Client: The target is the large ribosomal subunit protein uL22 from a candidate division TA06 bacterium. The site is a mostly helical surface, with adjoining loops and a little strand.

Target sequence: MVTMSEKRTAKAMTKNAKLSAKKGKRIASMIRGMDAFTAINTLKFMKNAGSEYIRKTIESAVSNLSNLNDGHETDLKNVIVKDLIVQQGPTIKRLRPGPMGRASIIRKRKGHIKVTVEEIIEGG

Starting nanobody: QVQLQESGGGLVQPGGSLRLSCAASGTDYKLKNTGWYRQAPGKERELVASILAEDFTPYAESVEGRFTISRDNVKNTLYLQMNSLKPEDTAMYYCRDFKYRSWGQGTQVTVSS

Backbone model:
Amino acid sequence: MVTMSEKRTAKAMTKNAKLSAKKGKRIASMIRGMDAFTAINTLKFMKNAGSEYIRKTIESAVSNLSNLNDGHETDLKNVIVKDLIVQQGPTIKRLRPGPMGRASIIRKRKGHIKVTVEEIIEGG
Amino acid sequence: QVQLQESGGGLVQPGGSLRLSCAASGTDYKLKNTGWYRQAPGKERELVASILAEDFTPYAESVEGRFTISRDNVKNTLYLQMNSLKPEDTAMYYCRDFKYRSWGQGTQVTVSS
Repeated sequence: MVTMSEKRTAKAMTKNAKLSAKKGKRIASMIRGMDAFTAINTLKFMKNAGSEYIRKTIESAVSNLSNLNDGHETDLKNVIVKDLIVQQGPTIKRLRPGPMGRASIIRKRKGHIKVTVEEIIEGG
Repeated sequence: QVQLQESGGGLVQPGGSLRLSCAASGTDYKLKNTGWYRQAPGKERELVASILAEDFTPYAESVEGRFTISRDNVKNTLYLQMNSLKPEDTAMYYCRDFKYRSWGQGTQVTVSS
């Protein structure tokens, strides 16, 4: 007997993405609940580095789902982004030389991206 | 249940324009994260344009600069203004609210020389 839960969800994570938690949470709220096909294409159309980290994490989760199905290709239209969480990661400080021997601090904000995808068994 | 109905398709010459409409039924239902897809004969369905929260409107590269997605929140209607149409734009066009996975019947757009 095969249980539905074993064949229906997969996860992926990207740590320390170049994505602020604020921007990432905004994108996450727009994408959560979409099918993976729509989510991936919408993120691709945004054309920024932050959305690309989220897109790649979703793709990794889908690949993990395909592995649960014995490596059979998963149709992106039959997968939903069940959960998408962006959390604040470390802030990395860099010194940038400035005029007259002064330096400024450049803050490089990072985020952690966690994705859960779920296979849609029926078309509703 | 959400029902969406596409309209506004037709036959136009290259360089012409069409405006597609997508009406949502229900007094309390409001379109939110929505978009337009298209499917040409023998090809996979593709996402054309989205309209998201705060009126952020990402477009597929093939239509950027020519197509404009918009939403009228009073009429609860999604629009796709299509300018400078090309034969490659020939397809059945579908609208969708991304939180609901149902598809309408679509509206045919045919661009022929």

Consultant: Every structure and outcome here is a computed prediction, with no binding measured. Numbering runs sequentially along each chain, without an antibody scheme. Each variant is compared with the reference, the best design so far.

Client: Do A53L and R101L render the binder less effective?

Consultant: Yes, it is predicted to be less effective, so neither is kept. In CDR3, L101 rests against target I120, which arginine only grazes. In CDR2, L53 loses alanine's faint contact with target M30. These small shifts don't explain the decline.

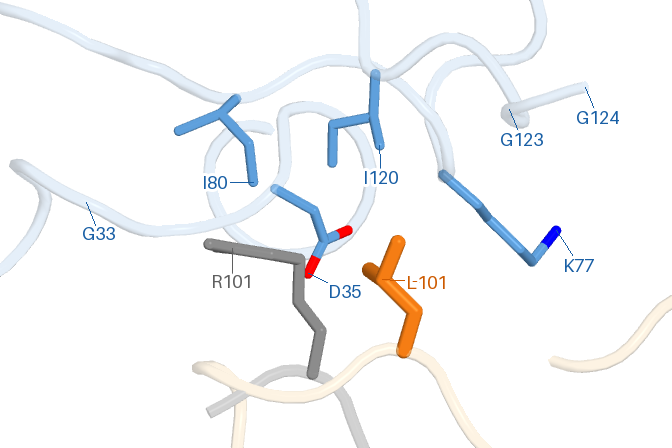
R101L near target I80 and I120, with the old side chain gray, the new one orange and target residues blue. The close-ups each come from a single predicted structure, whose polar contacts are dashed; the text goes by what most predictions agree on, which may be fewer bonds.

Client: Does the S50Y, F56W variant lose affinity?

Consultant: Yes, much of its predicted affinity is lost. In the reference's CDR2, S50 hydrogen-bonds to target T42 and F56 lies against target M46. The variant has no reliable pose, perhaps because the larger side chains crowd this surface.

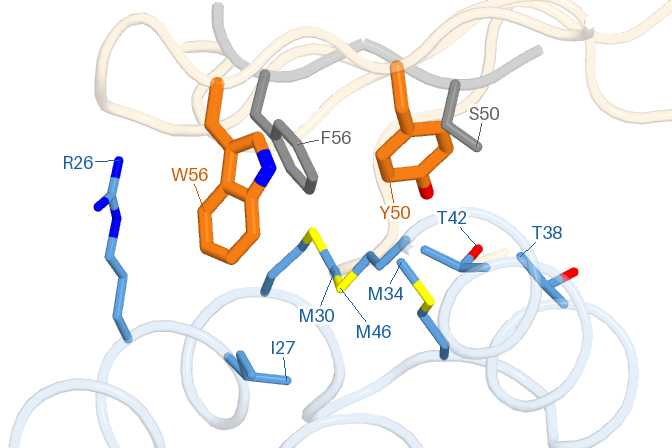
S50Y and F56W beside target M30, T42 and M46.

Client: Do Y59V and R101L make the binder stickier?

Consultant: No, it is modelled as about equally sticky, and the reference stays. Either residue at CDR2 position 59 merely brushes target F45, while L101 has no lasting contact, so little seems to be at stake.

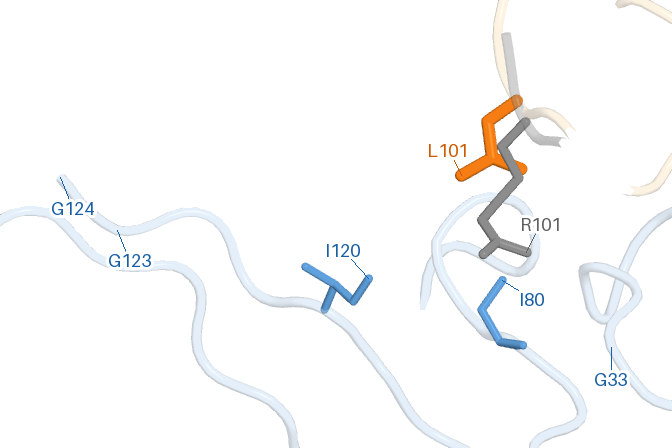
R101L near target G33, I80 and I120.

Client: Is binding diminished with N33Y and F98Y?

Consultant: No, predicted binding is enhanced, and this becomes the reference. In CDR1, Y33 packs against target M30, which asparagine hardly reaches, while Y98 in CDR3 keeps phenylalanine's contacts with target M34 and T38. Binder D55 also takes over from E54 in the salt bridge to target R26. Covering the nonpolar methionine may help, though neither replacement is isolated.

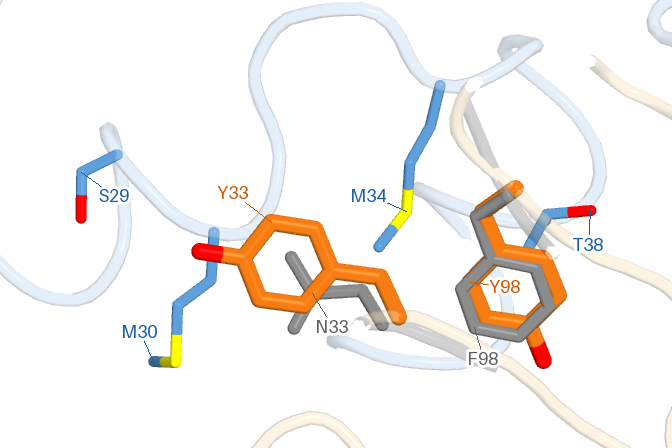
N33Y and F98Y with target M30, M34 and T38.

Client: Do F56S and Y98D make it a less effective binder?

Consultant: Yes, far less effective in the prediction, with no dependable pose. F56 covers target M30 and M46, and Y98 covers target M34 and T38. Small polar replacements probably leave that patch bare, and aspartate may repel target D35.

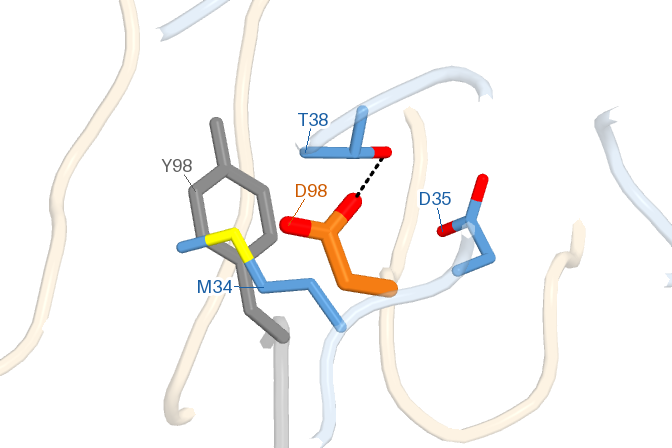
Y98D beside target M34, D35 and T38.

Client: Does the Y33F, R101S variant lose affinity?

Consultant: Yes, computed affinity falls sharply, and the pose is uncertain. In this reference, R101 hydrogen-bonds to the backbone of target G33 and leans on target I80, probably beyond serine's reach. The ring against target M30 also loses its hydroxyl, so either replacement could be responsible.

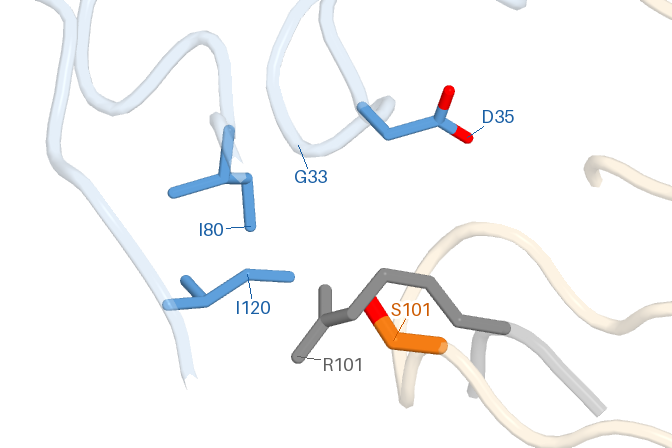
R101S near target G33 and I80.

Client: Is the binder stickier with K99L and R101N?

Consultant: No, it is predicted to be much less sticky and cannot be placed reliably. K99 and R101 donate hydrogen bonds to the target backbone at R32 and G33. Leucine's side chain cannot do that, and asparagine may be too short.

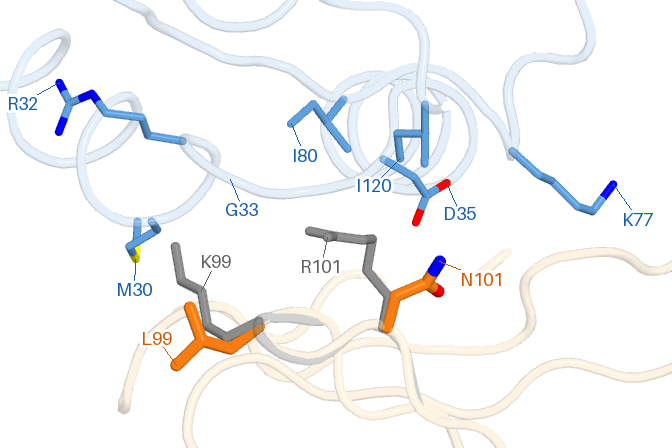
K99L and R101N, laid onto the earlier design's pose, near target R32, G33 and I80.

Client: Is binding diminished in the Y59V, R96E variant?

Consultant: Yes, greatly diminished in the model, with no convincing pose. R96 in CDR3 forms a salt bridge with target D35 and a hydrogen bond with target T38. Since Y59 is peripheral, reversing the charge next to an aspartate is the likelier cause.

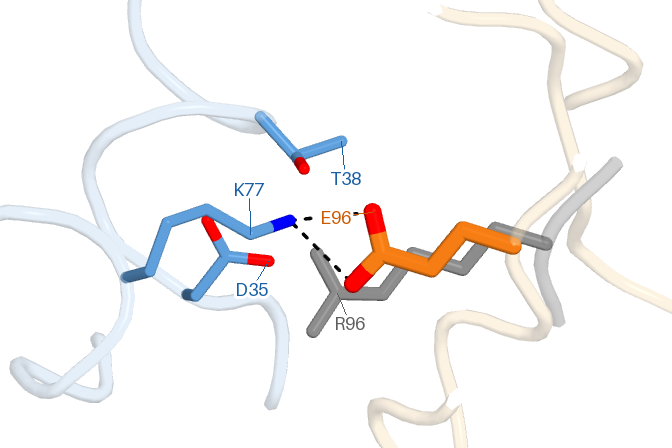
R96E with target D35, T38 and K77.

Client: Do L52E and Y98S render the binder less effective?

Consultant: Yes, it is expected to be far less effective, and its placement is unclear. L52 sits against target M30, M34 and T42, a largely nonpolar setting where burying a charge is probably costly. Serine also removes the ring that meets target M34.

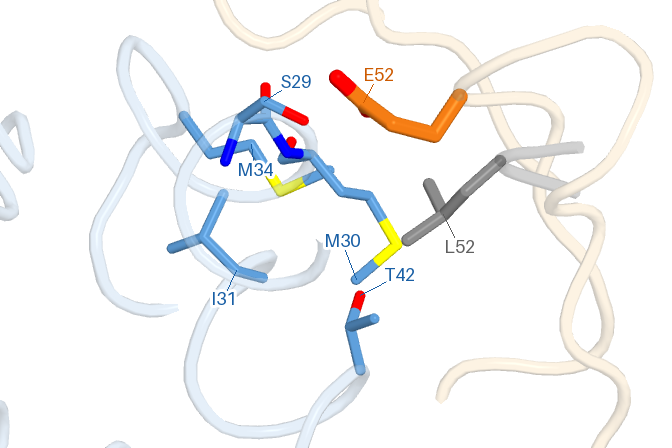
L52E among target M30, M34 and T42.

Client: Is affinity lost with S50D and R101L?

Consultant: Yes, the predicted loss is large, leaving no trustworthy pose. Aspartate would put a charge where serine bonds to target T42, and leucine cannot keep arginine's bond to target G33. Both may contribute.

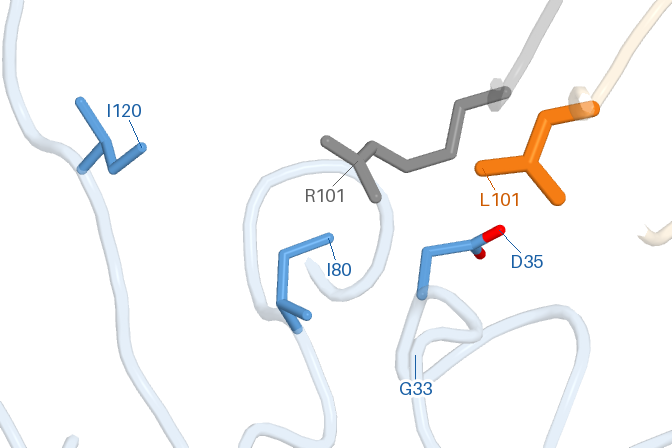
R101L beside target G33, D35 and I80.

Client: Do P58F and Y98S make it stickier?

Consultant: No, it is modelled as far less sticky. F58 adds target M30 and T42 to proline's contacts with target F45 and M46, and S98 gains hydrogen bonding to target D35. However, binder Y33 leaves target M30, and the salt bridge to target R26 disappears. The new ring may be displacing useful interactions.

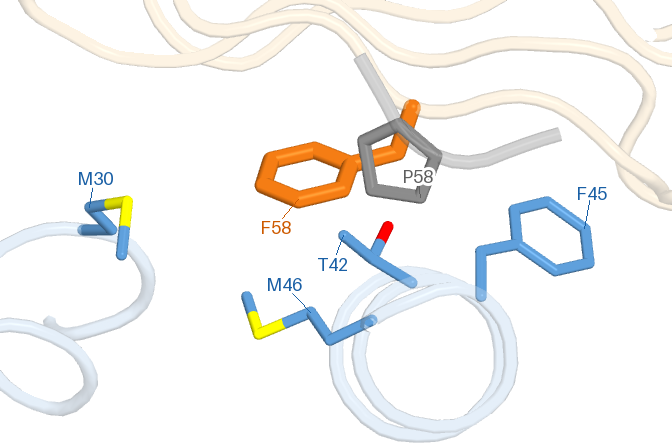
P58F with target M30, T42, F45 and M46.

Client: Is binding diminished by Y33H and L52D?

Consultant: Yes, predicted binding is severely diminished, and no clear pose emerges. Y33 and L52 both cover target M30, and more polar side chains, especially a charged one, presumably suit that methionine poorly.

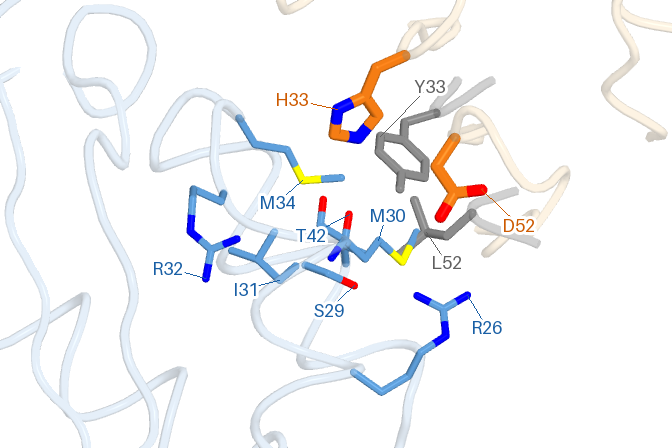
Y33H and L52D near target M30, M34 and T42.

Client: Do Y33P and Y98H leave the binder less effective?

Consultant: Yes, by a wide predicted margin. H98 retains the contacts with target M34 and T38, but P33 loses target M30. Binder R101 also trades target G33 and I80 for a salt bridge with target E122. Proline may distort CDR1.

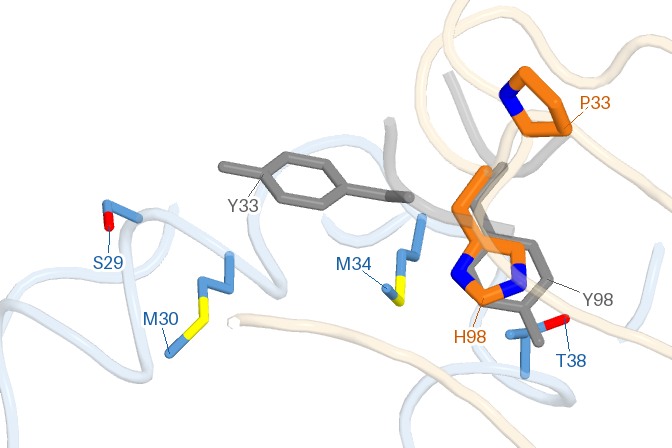
Y33P and Y98H with target M30, M34 and T38.

Client: Does the S50T, F56Y, Y59T variant lose affinity?

Consultant: Yes, computed affinity drops steeply. Y56 still meets target M30 and M46, and position 59 stays marginal, but T50 lacks serine's hydrogen bond to target T42. Binder L52, P58 and R101 lose contacts too. Threonine's extra methyl may fit badly.

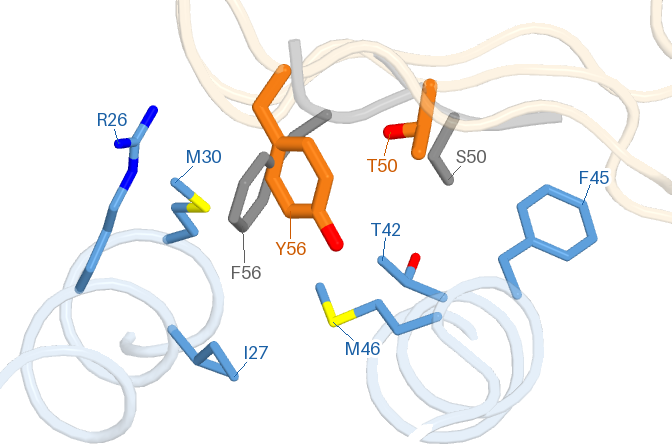
S50T and F56Y beside target M30, T42 and M46.

Client: Do F56Y and Y59M make the binder stickier?

Consultant: No, about equally sticky in the prediction, so the reference stands. Y56 keeps target M30 but loses M46, and M59 only skims target F45. Tolerance of F56Y here points toward S50T in the previous variant, although Y59T is not excluded.

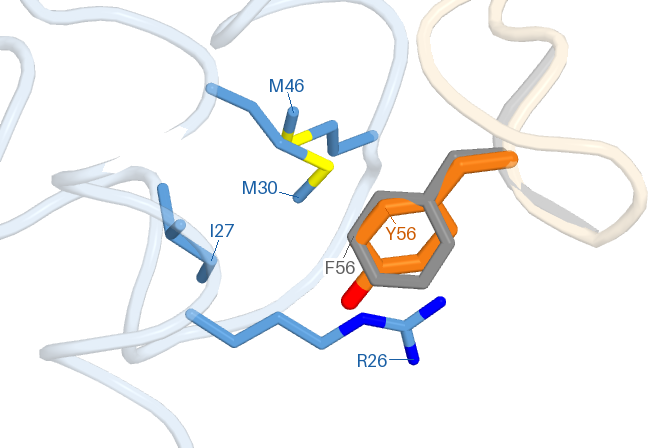
F56Y near target R26, M30 and M46.

Client: Is binding diminished in the T34N, Y98Q variant?

Consultant: No, it is predicted to be enhanced, making this the reference. Like tyrosine, Q98 lies against target M34 and T38, while binder position 34 has no stable contact before or after. Binder K99 gains hydrogen bonds to the target backbone at S29 and M30, although R101 loses its bond to target G33. CDR3 may be settling more favorably.

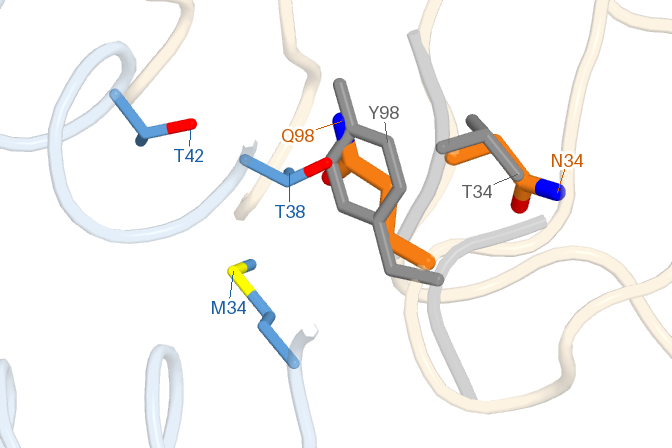
T34N and Y98Q with target M34, T38 and T42.

Client: Do Y33V, F56L and R101H render the binder less effective?

Consultant: No, it is predicted to be more effective, and all three are kept. V33 gives up target M30, but L56 still covers target M30 and M46. H101 rests on target I80, replacing arginine's salt bridge to target E122. Binder N34 now reaches target M34, while K99 loses its newly gained bonds. Closer packing may explain the gain, but no single replacement can be credited.

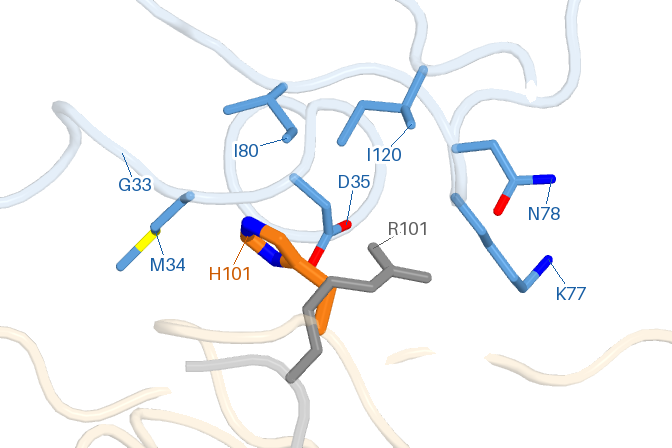
R101H beside target G33, D35 and I80.

Client: Which design is best overall?

Consultant: That last variant, which is predicted to bind far better than the start. Relative to the starting sequence, it carries N33V, T34N, F56L, F98Q and R101H.

Final sequence: QVQLQESGGGLVQPGGSLRLSCAASGTDYKLKVNGWYRQAPGKERELVASILAEDLTPYAESVEGRFTISRDNVKNTLYLQMNSLKPEDTAMYYCRDQKYHSWGQGTQVTVSS

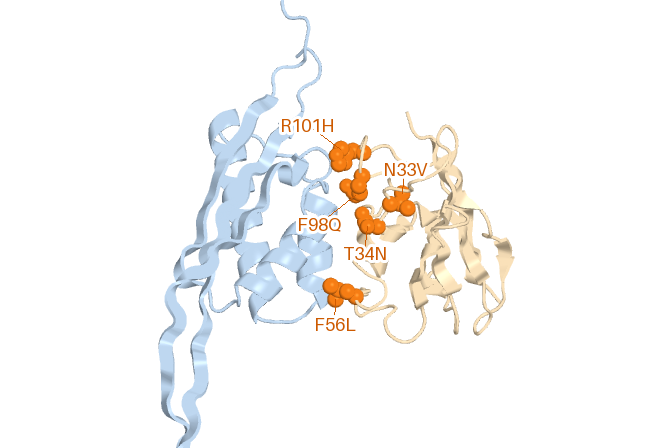
The final complex, with the target pale blue, the binder pale orange and side chains that differ from the start as orange spheres.

Client: What does this target want from a binder?

Consultant: The predictions favor nonpolar cover for its methionines and aromatic rings. Binder L52 and L56 share target M30, L56 and P58 share target M46, and L47, P58 and A60 surround target F45. Framework Y37 meets target F37 and T38. Position 56 accepts leucine, phenylalanine or tyrosine, so a ring is optional.

Around that patch, they favor well-matched polar partners: a small serine at 50 for target T42, a positive R96 for target D35, and acidic D55 and E64 for target R26 and K47. Position 98 packs against target M34, and in the final design its glutamine also hydrogen-bonds to target D35 and T38. Binder N34 and H101 add packing against target M34 and I80.

Because the replacements come in groups, the warnings are inferences. The predictions disfavor acids at 50, 52, 96 and 98, extra bulk at 50 and 58, serine at 56 or 98, and proline at 33.